Scientist: The target is the DUF2795 domain-containing protein from Microbacterium.

Target sequence: MSPSPDLRRFLAEMEFPAAKDDLVREAIRDGLDRDDIAAIEQLRGYSYSARWQILTALRLGRPSADALVPA

Starting minibinder sequence: SERRLERLKRLYNEQADEVLWSLDDEDISPEVLKDLGEALQNRDPELFKEVAEKILGRIKDPEKRERIREELSKVLEYMLMIREEERELERENN

Colleague: All the structures and binding effects here are computed, and none has been measured.

Scientist: The first variant is p.Leu33Ile. In the binder's second helix, Leu33 rests against the target's Arg59 and Leu60. What happens?

Colleague: The modelled interface improves, making this the best design so far. Ile33 keeps those neighbors and also reaches the target's Thr56, while the backbone of binder Asp24 gains a hydrogen bond to Arg59. Isoleucine is just as hydrophobic but branches closer to the backbone, a shape that probably fits this patch more snugly.

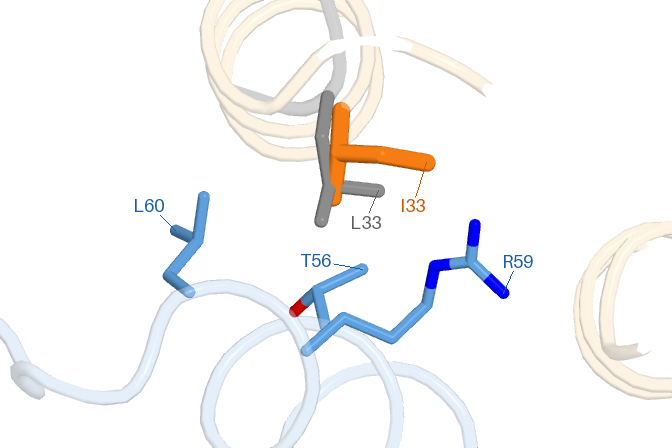
The p.Leu33Ile change beside target Thr56, Arg59 and Leu60, with the old side chain in gray, the new one in orange and the target's residues in blue. Here and below, any dashes link polar atoms that lie close in one sampled model; a bond that most other predictions lack is treated as absent in the text.

Scientist: What about p.Ile33Tyr, replacing the isoleucine that now meets the target's Thr56, Arg59 and Leu60?

Colleague: That is computed to be unfavorable, so isoleucine stays. Tyr33 touches only Arg59, and although binder Asp17 gains contact with target Trp52, the backbones of binder Leu23 and Glu26 lose their hydrogen bonds to Arg59. The long, flat ring may fit poorly and disturb the neighboring loop.

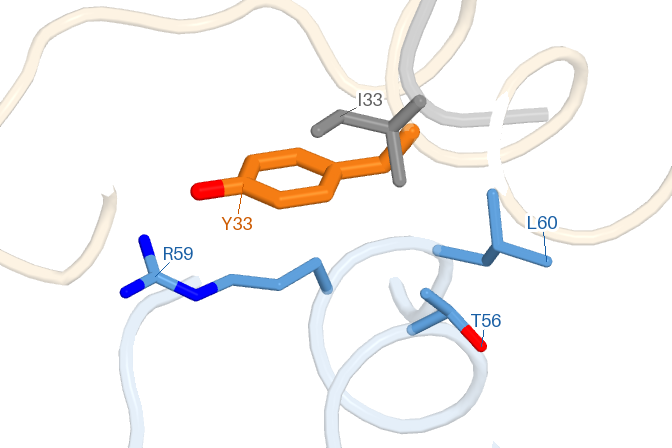
The p.Ile33Tyr change with target Thr56, Arg59 and Leu60.

Scientist: In the binder's first helix, Trp21 lies against the target's Arg8 and Leu55. How does p.Trp21Leu fare?

Colleague: The modelled interface deteriorates, and the change is dropped. Leu21 still meets Leu55 but no longer Arg8. An aromatic ring can interact with arginine's positive charge, whereas leucine has little to offer it, which may account for the loss.

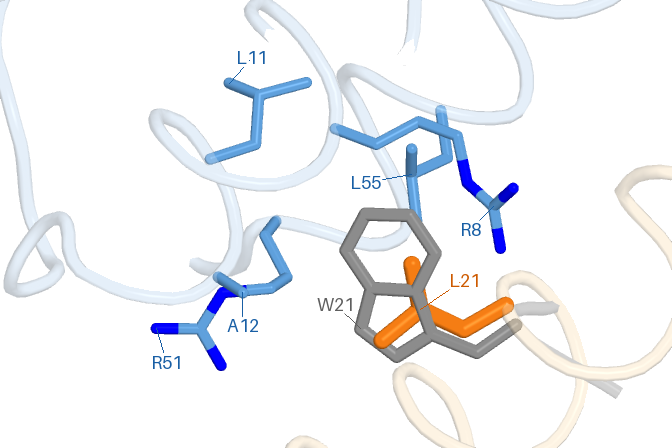
The p.Trp21Leu change among target Arg8, Leu11, Ala12, Arg51 and Leu55.

Scientist: Binder Leu40, in the second helix, sits against target Trp52. What does p.Leu40Met do?

Colleague: The computed effect is essentially neutral, and leucine is retained. Met40 touches the same tryptophan. Both side chains are nonpolar and similar in size, so either seems able to cover the ring.

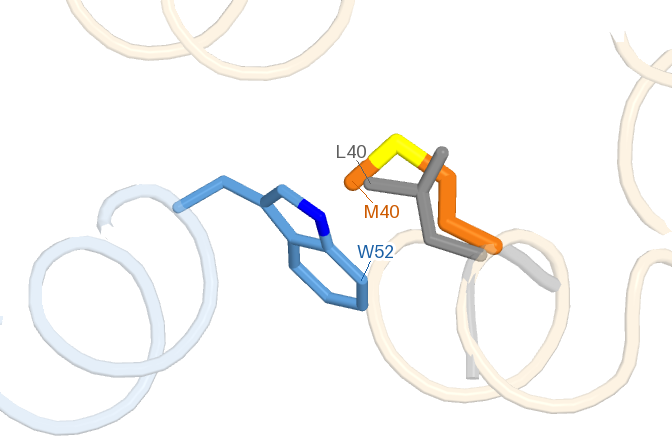
The p.Leu40Met change next to target Trp52.

Scientist: Take p.Ala16Thr + p.Glu26Asp. Binder Ala16, in the first helix, touches target Trp52, and Glu26, in the following loop, hydrogen-bonds through its backbone to target Arg59.

Colleague: Together they are computed to be strongly unfavorable, and neither is kept. Thr16 still touches Trp52, but Asp26 has no lasting contact, and binder Asp24 loses its salt bridge to target Arg8. Binder Leu20 gains a backbone hydrogen bond to Arg59 and Asp25 meets target Ser2, which suggests a rearrangement around the loop. Either change could be responsible.

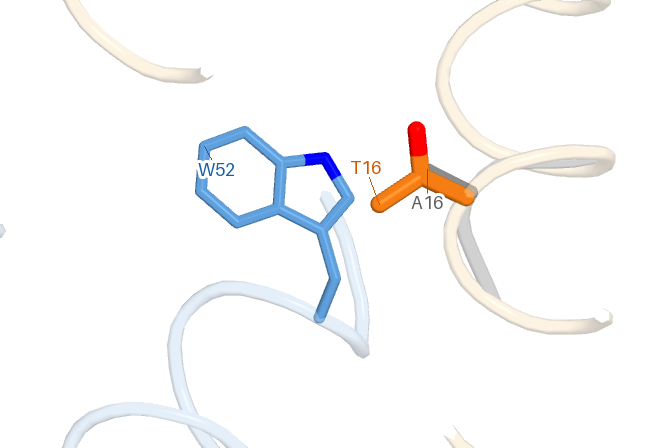
The p.Ala16Thr change beside target Trp52.

Scientist: And p.Leu23Phe? Late in the binder's first helix, Leu23 makes a backbone hydrogen bond to target Arg59.

Colleague: Here the modelled interface deteriorates sharply, so leucine remains. The binder can no longer be placed reliably on the target. Phenylalanine has the same backbone atoms, so perhaps its bulkier ring upsets the packing that positions them, but there are no dependable contacts to confirm that.

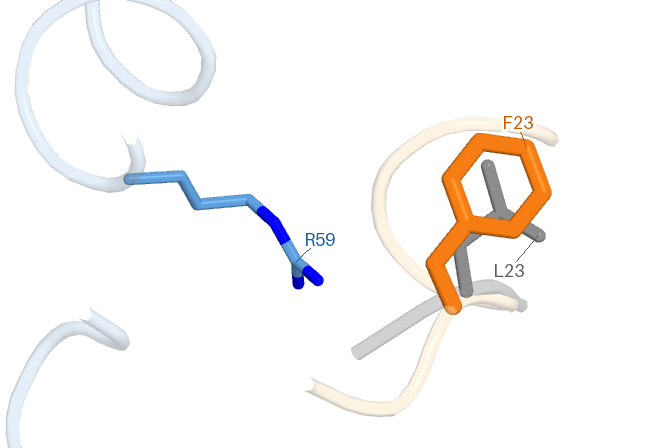
The p.Leu23Phe change near target Arg59.

Scientist: Suppose the binder's Ala16, which lies against target Trp52, is changed alone, as p.Ala16Trp.

Colleague: That is computed to be highly unfavorable and is discarded. No trustworthy bound arrangement emerges. If alanine's methyl group already reaches Trp52, there is probably too little room between them for a large ring system.

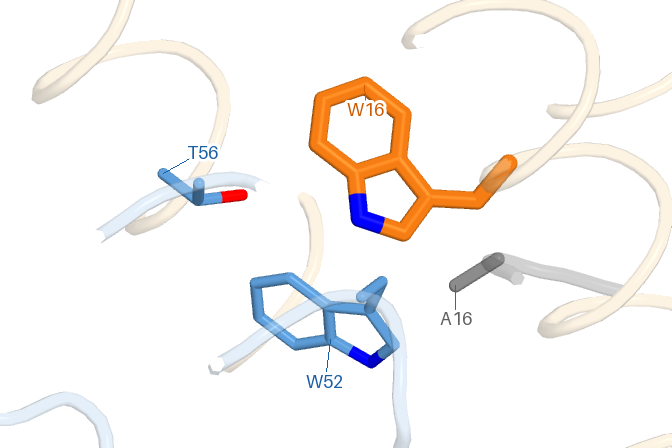
The p.Ala16Trp change with target Trp52 and Thr56.

Scientist: Next is p.Pro30Lys + p.Lys34Arg, in the binder's second helix. Pro30 only grazes target Leu60, while Lys34 rests against it.

Colleague: The pair is computed to be favorable, and both changes enter the best design so far. Lys30 lies along Leu60 and hydrogen-bonds to its backbone, and Arg34 maintains the contact that lysine had. Lysine's long carbon chain and polar tip plausibly suit a leucine with an accessible backbone. The new contacts are at position 30, but the credit cannot be divided between the changes.

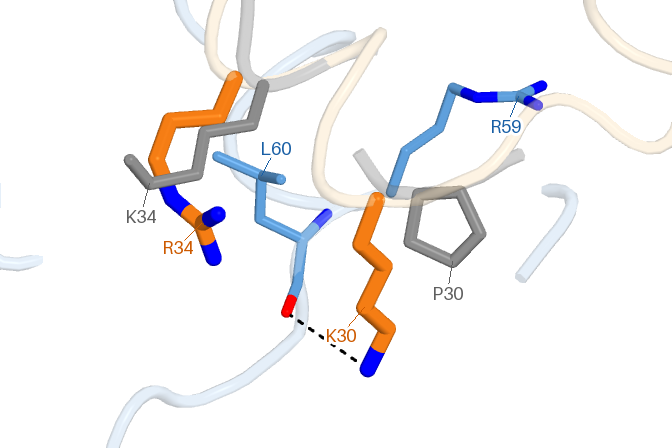
The p.Pro30Lys + p.Lys34Arg changes beside target Arg59 and Leu60.

Scientist: In that same helix, consider p.Ile33Gln + p.Gln41Met. Ile33 contacts the target's Thr56, Arg59 and Leu60, and Gln41 hydrogen-bonds to its Gln53.

Colleague: The modelled interface deteriorates badly, and both are set aside. Where the binder sits becomes uncertain. One change puts a polar amide on a largely nonpolar patch, and the other removes a hydrogen-bonding group. Either or both might explain the result.

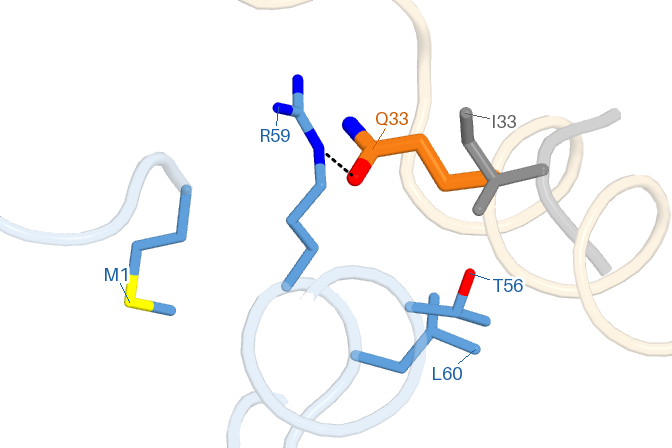
The p.Ile33Gln change with target Met1, Thr56, Arg59 and Leu60.

Scientist: What of p.Trp21Asp? In the best design so far, the binder's Trp21 spreads across target Arg8, Leu11, Ala12, Arg51 and Leu55.

Colleague: It is computed to be favorable and is carried forward. Asp21 gives up the broad ring contact and forms salt bridges with Arg8 and Arg51. A negative charge between these arginines seems more useful than the lost packing. That would also explain leucine's result, since it removed the ring without supplying a charge.

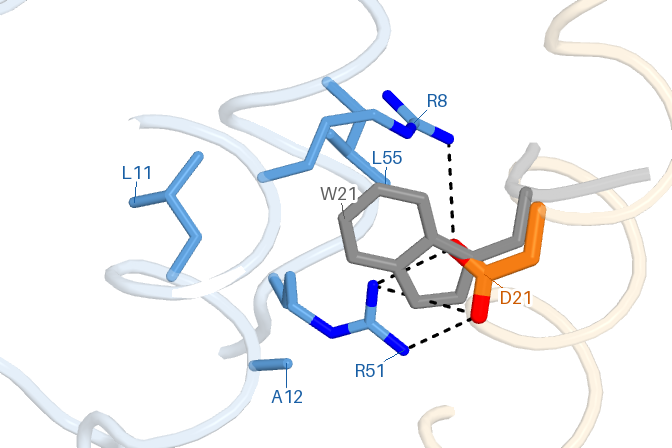
The p.Trp21Asp change among target Arg8, Leu11, Ala12, Arg51 and Leu55.

Scientist: Then comes p.Glu26Arg, at the binder loop residue whose backbone bonds to target Arg59.

Colleague: The modelled interface deteriorates markedly, so glutamate stays. Arg26 makes no persistent contact, and the salt bridge from binder Asp24 to target Arg8 disappears, while binder Asp25 touches and hydrogen-bonds to target Ser2. Charge repulsion may contribute, but the variant containing Asp26 lost the same bonds with its charge intact. The loop's shape may therefore matter as well.

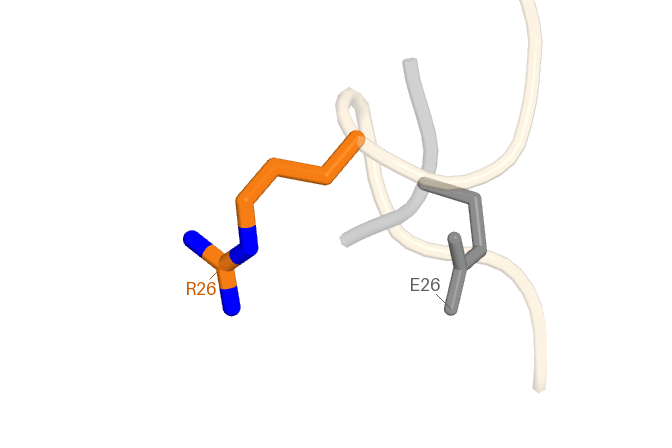
The p.Glu26Arg change, with no target residue near enough to be drawn.

Scientist: Leu20, in the binder's first helix, nestles against the target's Trp52, Leu55 and Thr56. How does p.Leu20Gln compare?

Colleague: It is computed to be very unfavorable and is not adopted. Gln20 keeps Trp52 and Leu55 but loses Thr56. Elsewhere in the binder, Ile33 also loses Thr56, Glu26 loses its bond to Arg59, and Asp17 gains packing against Trp52 as Asn13 loses it. Burying an amide in this mostly hydrophobic spot is probably costly, since it sheds water without finding a hydrogen-bond partner.

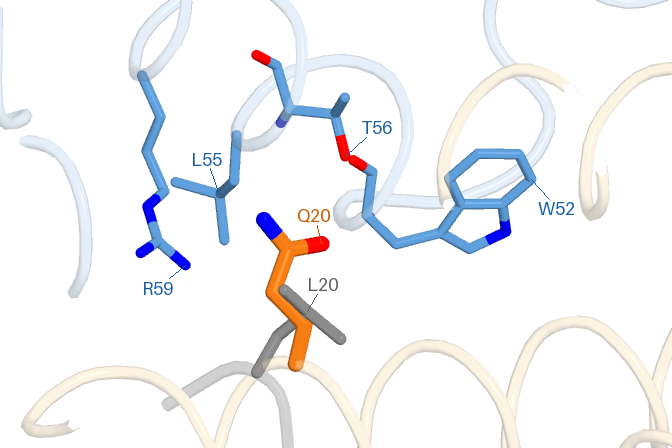
The p.Leu20Gln change with target Trp52, Leu55, Thr56 and Arg59.

Scientist: Earlier in that helix, Asn13 touches target Ala50 and Trp52 and hydrogen-bonds to the tryptophan. What follows from p.Asn13Thr?

Colleague: The modelled interface deteriorates, leaving asparagine in place. Thr13 only brushes those residues, and the hydrogen bond is gone. Threonine is polar too, but its hydroxyl likely cannot reach as far as asparagine's amide.

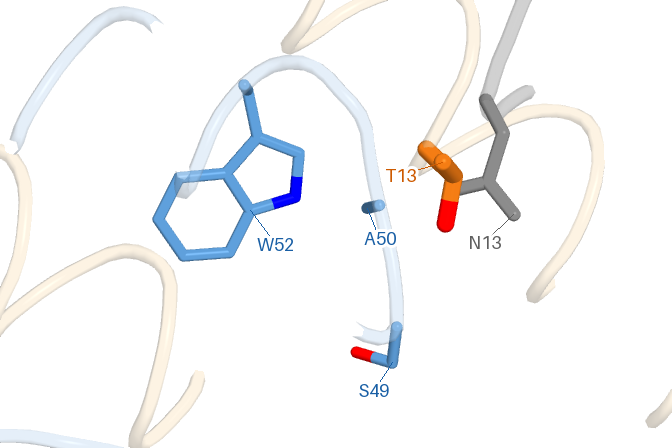
The p.Asn13Thr change near target Ser49, Ala50 and Trp52.

Scientist: At the end of the binder's first helix, Asp24 lies against target Arg8 and forms a salt bridge with it. What about p.Asp24Asn?

Colleague: With this change the modelled interface improves, giving a new best design so far. Asn24 still lies against Arg8, now with a hydrogen bond, and its backbone bonds to target Ser2 and Arg59. With Asp21 already pairing with Arg8, another negative charge may be unnecessary, and a neutral amide could sit more comfortably among the binder's nearby acidic residues.

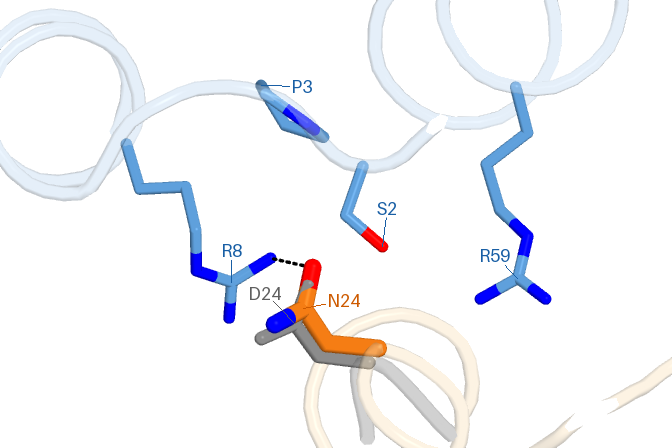
The p.Asp24Asn change with target Ser2, Pro3, Arg8 and Arg59.

Scientist: Asn93, near the end of the binder's fourth helix, has no regular contact with the target. Does p.Asn93His make a difference?

Colleague: It is computed to be strongly unfavorable and is left out. His93 does not engage the target either. Yet binder Asn24 loses its packing against Arg8, and both Asn24 and Glu26 lose their backbone bonds to Arg59, while binder Asp17 meets Trp52 and Asp25 bonds to Ser2. The contacts do not explain how this position causes those shifts.

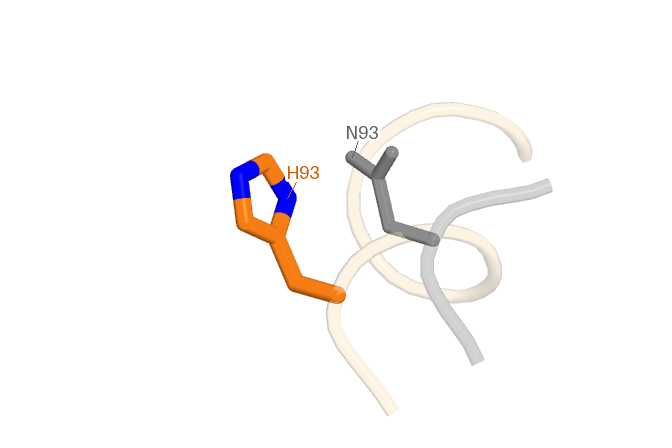
The p.Asn93His change, with no target residue within drawing range.

Scientist: And p.Tyr12His? Tyr12 is in the binder's first helix and makes no sustained contact with the target.

Colleague: A large deterioration of the modelled interface follows, so tyrosine is kept. The predictions give no reliable placement for the binder. Tyr12 might support the binder's own fold, but the contacts offer no explanation.

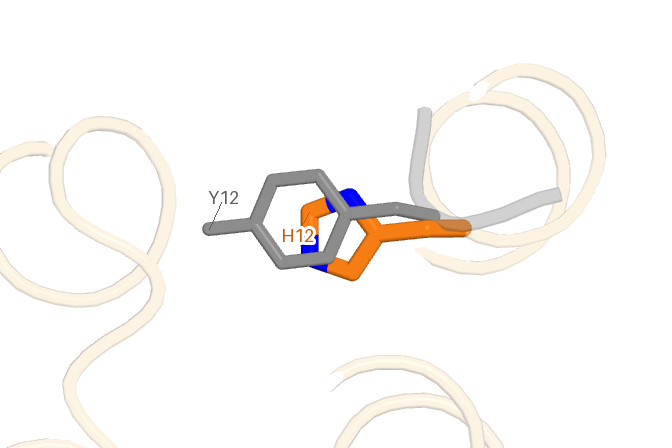
The p.Tyr12His change, with no target residue close enough to appear.

Scientist: In p.Ser29Thr + p.Glu63Ala, one change is in the binder's loop before the second helix and the other is in its fourth helix. Neither original residue consistently touches the target.

Colleague: The combination is computed to be highly unfavorable and goes no further. The new residues also stay clear of the target. Binder Asp25 gains a hydrogen bond to Ser2 and a salt bridge to Arg59, but Asn24 loses its packing against Arg8, and Glu26 and Lys30 lose their bonds to Arg59 and Leu60, respectively. A shifted loop is plausible, though neither change is tested alone.

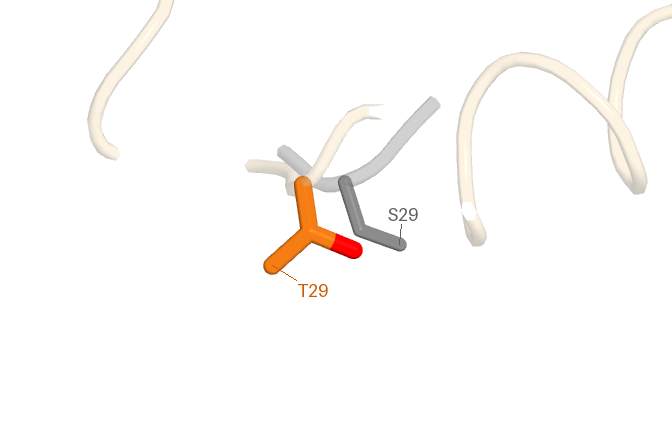
The p.Ser29Thr change, with no target residue near enough to be shown.

Scientist: How about p.Ile28Val + p.Ile33Val? The binder's loop residue Ile28 just skims target Arg59, and Ile33 meets Thr56, Arg59 and Leu60.

Colleague: The modelled interface deteriorates substantially, and both isoleucines remain. The valines keep the same target neighbors, but binder Asn24 no longer lies against Arg8 and Glu26 loses its bond to Arg59, while Asp17 gains contact with Trp52 and Asp25 bonds to Ser2. Trimming a carbon from each side chain may loosen the loop's support, although the two effects cannot be separated.

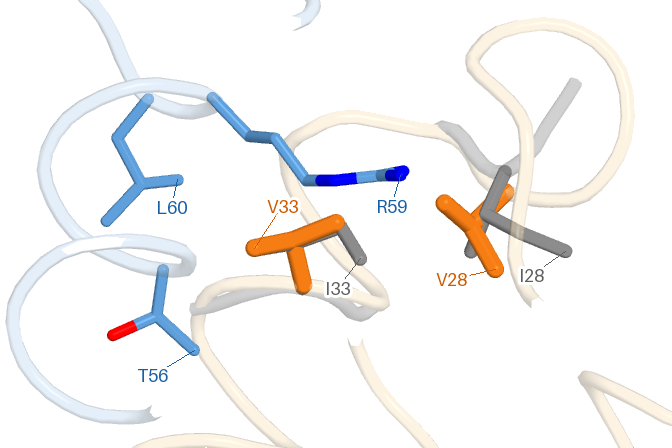
The p.Ile28Val + p.Ile33Val changes beside target Thr56, Arg59 and Leu60.

Scientist: What does p.Leu20Met do, where the binder's leucine contacts target Trp52, Leu55 and Thr56?

Colleague: The modelled interface is about as good as before, and leucine is retained. Met20 keeps all those neighbors, though binder Asn24 loses its backbone bond to Arg59. Methionine and glutamine are similar in length, so their different outcomes suggest that this site needs nonpolar character more than one exact shape.

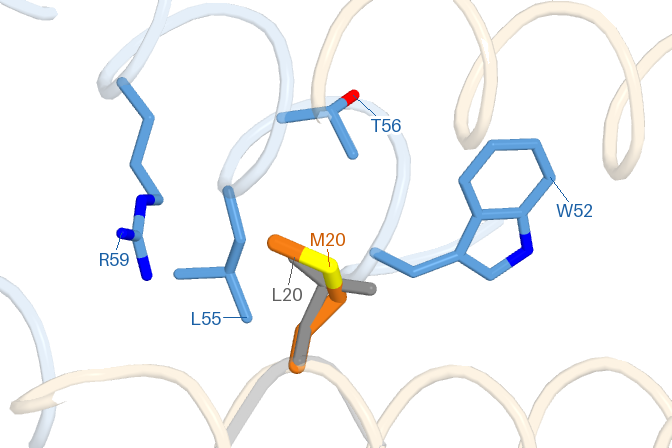
The p.Leu20Met change with target Trp52, Leu55, Thr56 and Arg59.

Scientist: Which design comes out best overall?

Colleague: It is the one carrying p.Trp21Asp + p.Asp24Asn + p.Pro30Lys + p.Leu33Ile + p.Lys34Arg. Its interface is predicted with confidence and is computed to be far more favorable than the starting one.

Final minibinder sequence: SERRLERLKRLYNEQADEVLDSLNDEDISKEVIRDLGEALQNRDPELFKEVAEKILGRIKDPEKRERIREELSKVLEYMLMIREEERELERENN

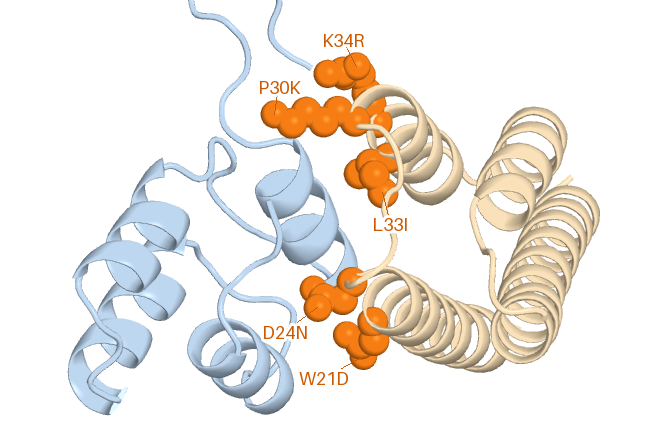
The whole final complex, with the target in pale blue, the binder in pale orange and the side chains that differ from the start as orange spheres.

Scientist: So what does this target want from a binder?

Colleague: The predictions favor nonpolar side chains of moderate size along the target's Trp52, Leu55, Thr56 and Leu60: leucine or methionine at binder positions 20 and 40, and isoleucine at 33. Beside Trp52, they favor a small alanine at 16 and a hydrogen-bonding asparagine at 13.

Around the target's Arg8 and Arg51, they favor aspartate at binder position 21 with a neutral asparagine at 24. At target Leu60, they favor Lys30 and Arg34, tested only together. The best design also retains the salt bridge from binder Asp17 to Arg51, the hydrogen bond from Gln41 to Gln53, and backbone bonds from Leu23, Asn24 and Glu26 to Arg59.

The predictions argue against bulky rings at binder positions 16, 23 and 33, a polar amide at 20, leucine at 21, threonine at 13 and arginine at 26. They also suggest caution with the loop facing Arg59, and with binder residues such as Tyr12 and Asn93, where a change can weaken predicted binding without any steady contact of its own with the target.